# Editing a nanobody against a DUF4440 protein

The target is a DUF4440 domain-containing protein from Bacteroidota, possibly a single domain of it.

Target sequence: MSSIILNEQKILDIENQLREAMQKSDVGILDQLLHDDLLFVLSDGEVITKEMDLETHRSGNLVLEEITSSIDSVKQIGENVVVTLSSKIKGKMLEQNFEGNFRYLRVWKMFDGQLKVIAGSCVAI

The site combines acidic residues (Asp44, Glu46, Glu51, Glu55) with nonpolar ones (Leu42, Ile48, Met52, Leu62, Met93, Leu94, Phe98, Phe102). The binder is a nanobody, numbered sequentially along its chain.

Starting sequence: QVQLQESGGGLVQPGGSLRLSCAASGFTIDSKVMGWFRQAPGKEREFVAASSEFFDATNYADSVKGRFTISTDNAKNTVYLQMNSLNSGDTAVYYCAAARNQFLMSEDDKFWNYWGQGTQVTVSS

Predicted starting complex, target first:
């Protein structure tokens, strides 16, 4: 199976799956897409783990109503695929409306035929 | 080097009021979800209130809703808990806390990463 073919269309598909899971707060799908040892750097410099990220969605307090994303770059480096993208996000925290624009970097790695996020960061733009 | 220092606890009569303060150092309080927890003797630590300036959102435990108000003073880098209409069920050690994940306003204390030493509030009949 060619990594180039998986890289382009597979990455588009998997990024869409992640986006939809976030909009639906589908913790089961998020659990499948995120590696257990994931580290993610937030805009304020704090590092969060997979469990902290899953709880963001599991709590029900944050609802991501609209996520409009545009892939900026996709680079395969060995078994890893590095994706950068820009997203406009609208939603609610509890009863408060919010919106923001973010630049993401995500590193995907193949594990037994399934891509999982192993690292990432988010910067507000 | 993050530190949280509570003050303002004490003895108060039922129906009385008290204002707790939490001075933060090592970070700015607007960069994190800030909150208050409490622990009565022989009981588990429980959520009281949380505030996120990023989302302009607050959350309160049902047992304190309408009686307690969380607030912030960014110039003093201090979080407050105004407690009104106190009753014997409010007797506890009150802890200031901050969460690493700014997107998570959790009531579960395991998702809060920075803790003060606590201040005692006693409501005596």
């Amino acid at each position: 199976m060619s990594s180039i073919i998986l890289n382009e269309q597979k990455i588009l598909d998997i990024e869409n799956q992640l986006r939809e899971a976030m909009q639906k707060s589908d913790v089961g799908i998020l659990d499948q897409l995120l590696h257990d040892d994931l580290l993610f750097v937030l805009s304020d410099g704090e590092v969060i783990t997979k469990e902290m990220d899953l709880e963001t969605h599991r709590s029900g307090n944050l609802v991501l109503e609209e996520i409009t994303s545009s892939i900026d770059s996709v680079k395969q480096i060995g078994e890893n695929v590095v994706v950068t993208l820009s997203s406009k996000i609208k939603g609610k925290m509890l009863e408060q409306n919010f919106e923001g624009n973010f630049r993401y970097l995500r590193v995907w790695k193949m594990f037994d035929g399934q891509l999982k996020v192993i690292a990432g960061s988010c910067v507000a733009i | 080097q993050v530190q949280l220092q509570e003050s303002g606890g004490g003895l108060v009569q039922p129906g009385g009021s008290l204002r707790l303060s939490c001075a933060a150092s090592g970070f700015t309080i607007d960069s994190k979800v800030m909150g208050w927890f409490r622990q009565a003797p022989g009981k588990e630590r429980e959520f009281v209130a949380a505030s996120s300036e990023f989302f302009d959102a607050t959350n309160y435990a049902d047992s304190v809703k309408g009686r307690f108000t969380i607030s912030t003073d960014n110039a003093k880098n201090t979080v407050y808990l105004q407690m009104n209409s106190l009753n014997s069920g409010d007797t506890a050690v009150y802890y200031c806390a901050a969460a690493r994940n700014q997107f998570l306003m959790s009531e579960d204390d395991k998702f809060w990463n920075y803790w003060g030493q606590g201040t005692q509030v006693t409501v005596s009949s």

All structures and effects of edits here are computed predictions, not measurements. Each mutant is built on and compared with the running best, initially the starting design. Residues are the binder's unless marked as the target's.

## Lys32→Tyr and Phe111→Tyr

What do tyrosines do at these CDR1 and CDR3 positions? Predicted binding is much weaker, with no reliable pose. Lys32 forms salt bridges with target Asp44 and Glu46, which neutral tyrosine cannot replace. Phe111 rests on target Glu51, Met52 and Glu55, where an added hydroxyl might not fit.

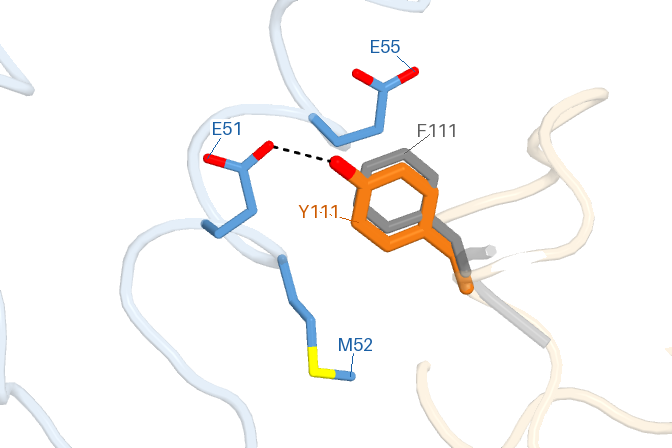
Phe111→Tyr beside target Glu51, Met52 and Glu55, with the old side chain gray, the new one orange and target residues blue. Only one of the repeated predictions is pictured each time, with dashes for its possible hydrogen bonds; the text goes by what most predictions agree on, which may be fewer bonds.

## Asp56→Ala and Arg100→Leu

What follows from removing two charges? The predicted effect is negative. Position 56 in CDR2 only grazes target Gln96, before and after. In CDR3, Leu100 still lies against target Glu46 but lacks arginine's salt bridge, and Tyr114 also loses its hold on that glutamate. This acidic spot may prefer a positive neighbor.

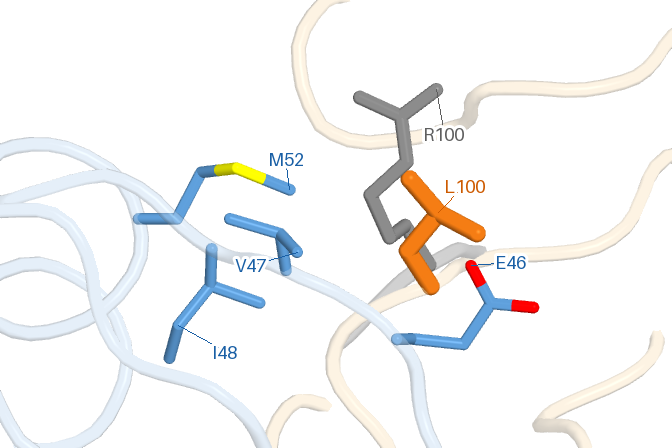
Arg100→Leu with target Glu46, Val47, Ile48 and Met52.

## Met105→Arg and Phe111→Lys

Can CDR3 take two more positive charges here? This mutant is predicted to bind far more weakly and finds no dependable pose. Met105 lies on target Met93 and Leu94, and Phe111 partly covers target Met52. Charged groups probably suit these greasy contacts poorly.

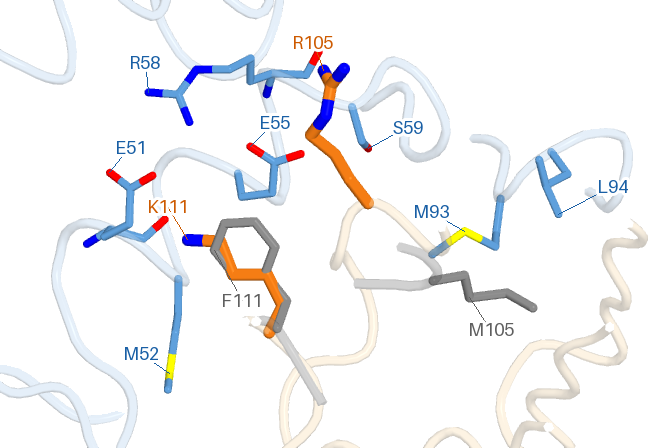
Met105→Arg and Phe111→Lys, overlaid on the earlier pose, with target Glu51, Met52, Glu55, Arg58, Ser59, Met93 and Leu94.

## Lys32→Tyr and Thr58→Ser

How does Tyr32 fare alongside a small CDR2 edit? Predicted affinity is much lower, and the pose is uncertain. Thr58 merely brushes target Leu94, so removing Lys32's charge from target Asp44 and Glu46 is the likelier cause.

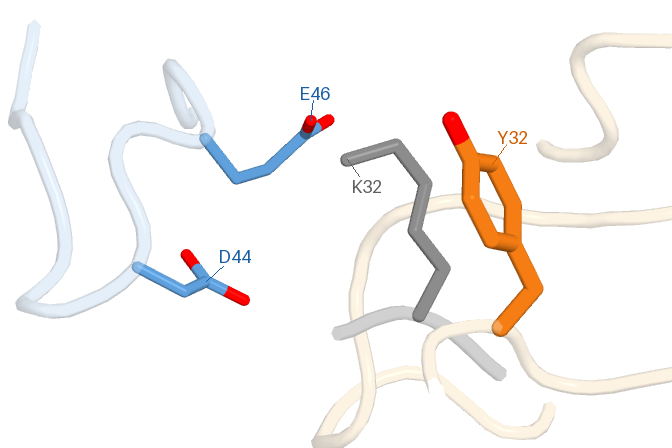
Lys32→Tyr beside target Asp44 and Glu46.

## Thr58→Ser and Arg100→Lys

What about two conservative swaps? Predicted binding is stronger, making this the running best. Ser58 still skims target Leu94. Lys100 stays against target Glu46 without the salt bridge, and Phe111 slips off target Met52. These contacts do not explain the gain, though lysine, unlike leucine, keeps a positive charge near the glutamate.

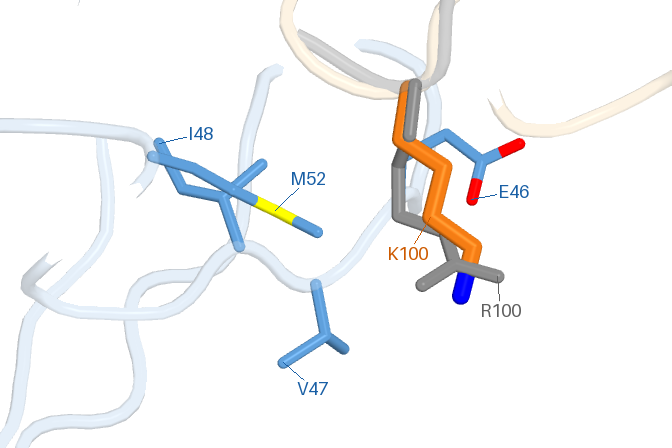
Arg100→Lys with target Glu46, Val47, Ile48 and Met52.

## Asn101→Arg, Phe103→Met and Phe111→Tyr

How does CDR3 respond to these three edits? They are predicted to be severely damaging, leaving no trustworthy pose. Asn101 touches target Ile48 and hydrogen-bonds to target Thr56 and the Met52 backbone, a setting that may not suit a long, charged arginine. The rings of Phe103, on target Leu42, and Phe111, on target Glu55, also change, so the cause is unclear.

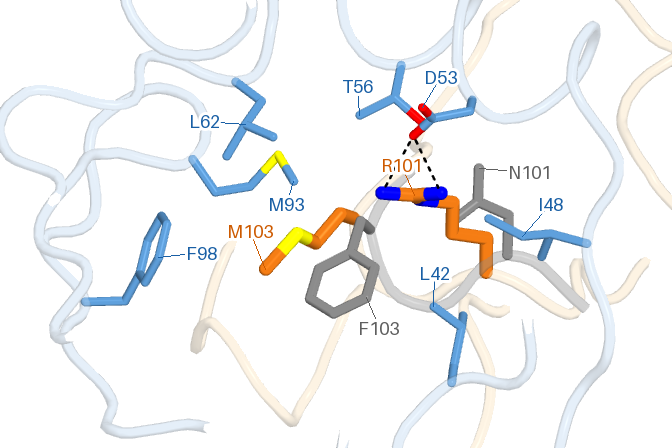
Asn101→Arg and Phe103→Met with target Leu42, Ile48, Asp53, Thr56, Leu62, Met93 and Phe98.

## Phe54→Gln and Asn101→Asp

What if a CDR2 ring becomes polar and position 101 acidic? The predicted effect is strongly negative. Gln54 gives up phenylalanine's contact with target Phe102. Asp101 keeps target Ile48 and Thr56 but loses the bond to the target Met52 backbone, plausibly because aspartate cannot donate a hydrogen bond. Phe55 and Phe103 also lose nonpolar contacts, although Leu104 and Phe111 gain some.

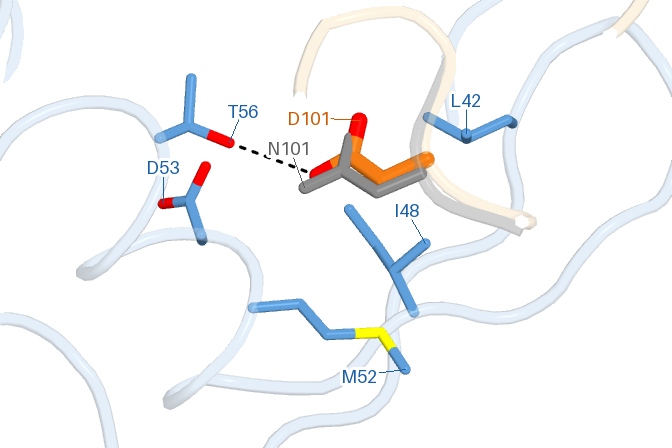
Asn101→Asp with target Leu42, Ile48, Met52, Asp53 and Thr56.

## Ser31→Gly, Phe54→Tyr and Leu104→Ile

What does a modest edit in each CDR do? Predicted affinity is far lower, with no convincing pose. Ser31 touches target Asp44, Phe54 target Phe102, and Leu104 target Glu55. Removing a side chain, adding a hydroxyl or moving a branch could each disturb the fit.

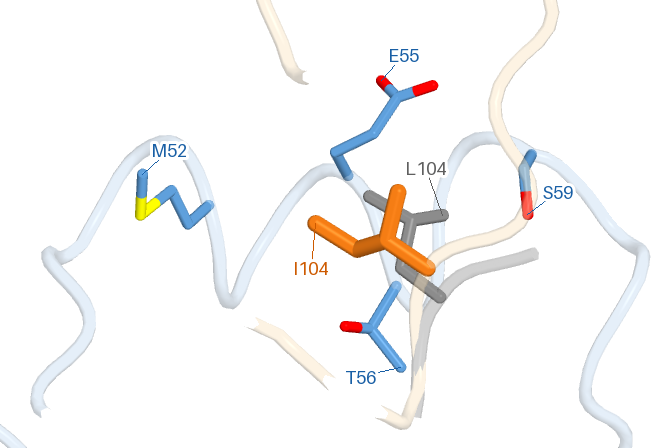
Leu104→Ile with target Met52, Glu55, Thr56 and Ser59.

## Phe55→Met and Asn101→Ile

Do aliphatic side chains suit these positions? The mutant is predicted to bind much more weakly and cannot be placed reliably. Methionine may be a poor substitute for Phe55's flat ring against target Leu62, Met93 and Phe98. Isoleucine, meanwhile, cannot make Asn101's side-chain hydrogen bonds.

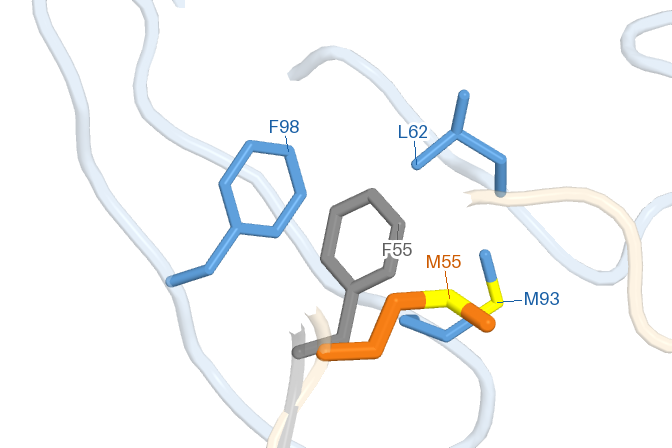
Phe55→Met, overlaid on the earlier pose, with target Leu62, Met93 and Phe98.

## Lys32→His and Asp56→Thr

What happens with histidine at 32 and threonine at 56? Predicted binding is far weaker, and no firm pose emerges. Asp56 hardly meets target Gln96, so suspicion falls on position 32. Shorter and mostly uncharged, histidine probably cannot bridge target Asp44 and Glu46.

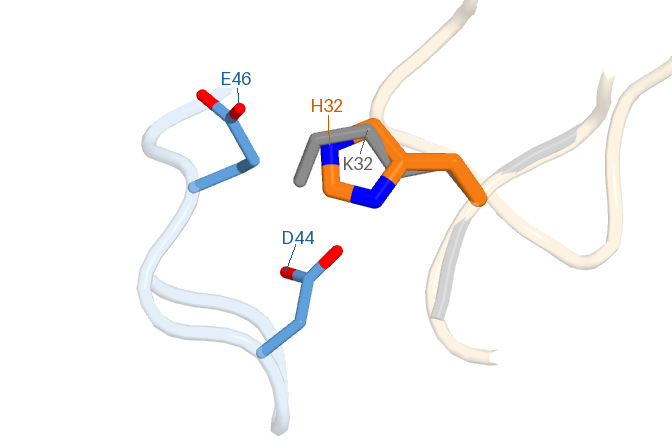
Lys32→His, overlaid on the earlier pose, with target Asp44 and Glu46.

## Phe55→Tyr, Asn101→Asp and Leu104→His

How do three more polar side chains fare? Together they are predicted to be very damaging, and the pose is unresolved. Tyr55 would bring a hydroxyl toward nonpolar target Leu62, Met93 and Phe98. Asp101 again removes a hydrogen-bond donor, and His104 replaces the leucine lying on target Glu55. Their effects cannot be separated.

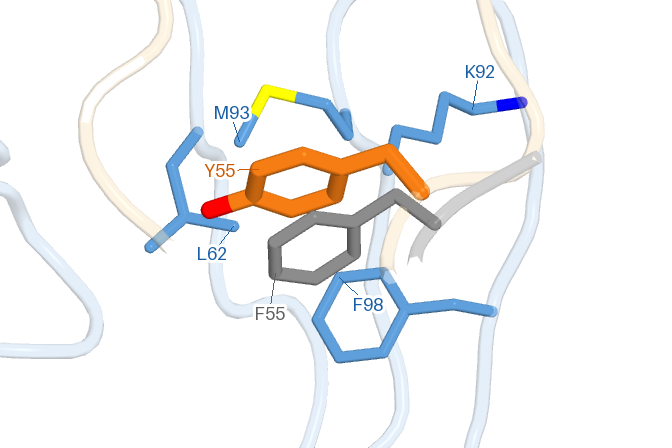
Phe55→Tyr, overlaid on the earlier pose, with target Leu62, Lys92, Met93 and Phe98.

## Met105→Ile and Asp108→Lys

What comes of a branched side chain and a charge reversal in CDR3? The pair is predicted to be advantageous and joins the running best. Ile105 preserves the contacts with target Met93 and Leu94 and the backbone hydrogen bond to target Asn61. Where Asp108 had no lasting contact, Lys108 forms a salt bridge with target Glu55. Lys110 also pairs with target Glu51, while Phe103 and Phe111 gain nonpolar contacts. Better charge matching with this acidic helix is a plausible reason, though neither edit is tested alone.

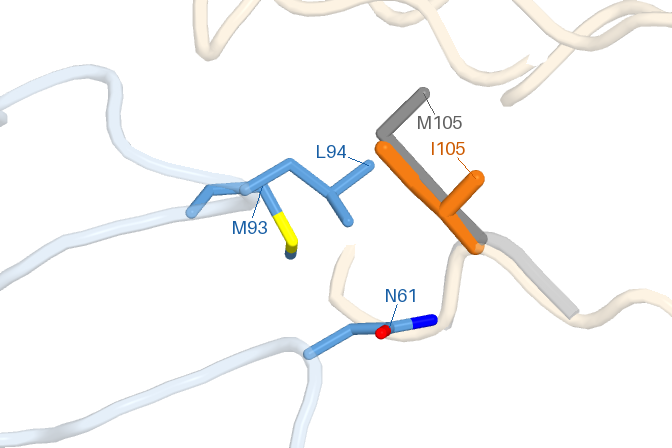
Met105→Ile with target Asn61, Met93 and Leu94.

## Ser31→Asn, Phe103→His and Lys108→His

What do an asparagine and two histidines change? Predicted affinity drops sharply. Asn31 loses serine's contact with target Asp44, and His108 gives up the salt bridge to target Glu55. His103 leaves target Phe102 for Asp44 and Glu46, hydrogen-bonding to the former, while Lys32 loses both its salt bridges. The new hydrogen bonds, including one from Ser106 to target Glu55, apparently cannot compensate.

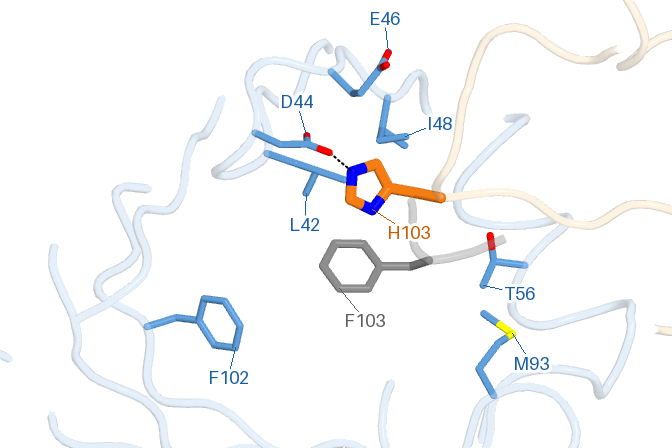
Phe103→His with target Leu42, Asp44, Glu46, Ile48, Thr56, Met93 and Phe102.

## Ile29→Leu, Ala99→Ile and Asn101→Tyr

How does a CDR1 swap combine with two larger CDR3 residues? This mutant is predicted to bind more tightly and becomes the running best. Position 29 makes no steady contact either way, and Ile99 just reaches target Met52. Tyr101 trades asparagine's hydrogen bonds for packing against target Leu42, Ile48 and Thr56, so those bonds appear replaceable. Lys100 gains contact with target Met52 and a hydrogen bond to the target Val47 backbone, although Phe54, Phe55 and Phe103 each lose a contact. The ring may fill this largely nonpolar spot better, but the three edits share the credit.

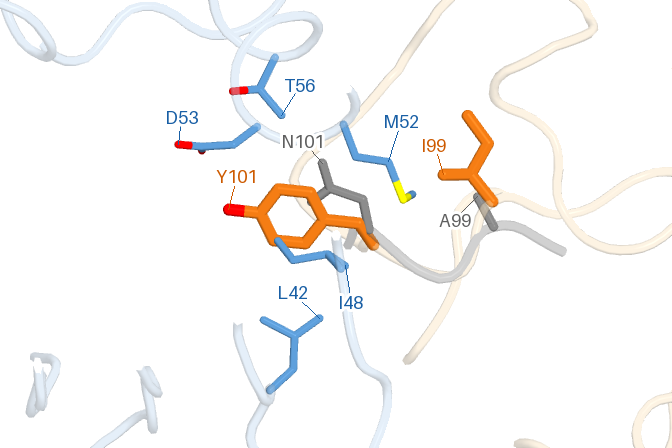
Asn101→Tyr and Ala99→Ile with target Leu42, Ile48, Met52, Asp53 and Thr56.

## Tyr101→Trp, Phe103→Trp and Ile105→Thr

What about two bigger rings and a small polar residue? The predicted effect is heavily negative. All three positions lose steady contact, including Phe103's with target Leu62, Phe98 and Phe102. Lys32 and Tyr114 lose contacts too. Tryptophans may be too bulky here, and threonine too polar for target Met93 and Leu94.

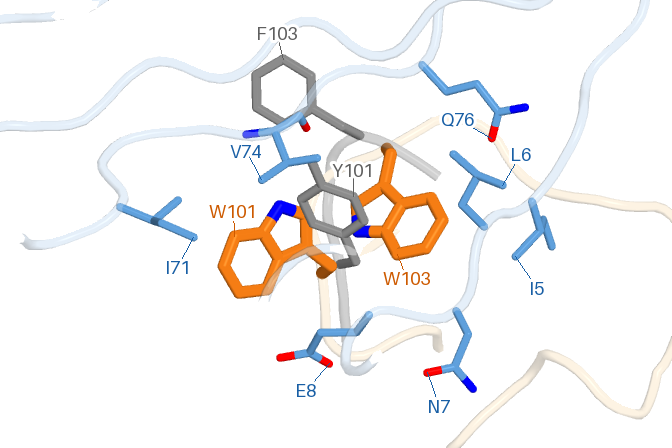
Tyr101→Trp and Phe103→Trp, with the old binder overlaid on the new pose, near target Ile5, Leu6, Asn7, Glu8, Ile71, Val74 and Gln76.

## The resulting design

The overall best carries Ile29→Leu, Thr58→Ser, Ala99→Ile, Arg100→Lys, Asn101→Tyr, Met105→Ile and Asp108→Lys. Its predicted binding is much stronger than the starting design's, and its interface is modelled with confidence.

Final sequence: QVQLQESGGGLVQPGGSLRLSCAASGFTLDSKVMGWFRQAPGKEREFVAASSEFFDASNYADSVKGRFTISTDNAKNTVYLQMNSLNSGDTAVYYCAAIKYQFLISEKDKFWNYWGQGTQVTVSS

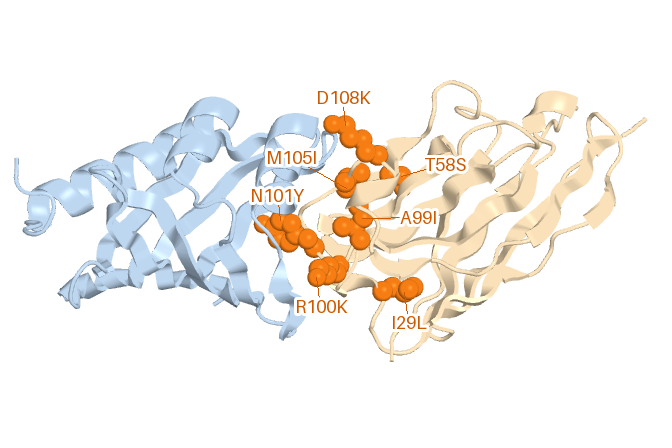
The whole final complex, with the target pale blue, the binder pale orange and side chains that differ from the start as orange spheres.

## What this target wants

The predictions favor positive charges facing the target's acids: Lys32 at Asp44 and Glu46, Lys100 beside Glu46, and Lys108 at Glu55, despite nearby target Arg58. Tyr114 and Ser106 add hydrogen bonds to those glutamates.

They also favor fitted, largely nonpolar side chains elsewhere. Phe55 and Phe103 cover the patch around target Phe98, Tyr101 sits on target Leu42 and Ile48, Ile105 on target Met93 and Leu94, and Leu104 and Phe111 on the helix bearing target Met52.

The predictions argue against removing the charges at 32, 100 and 108, replacing the phenylalanines at 54, 55, 103 and 111, putting charge at 101 or 105, or using tryptophan at 101 and 103. Every mutant combines edits, so these preferences remain inferences.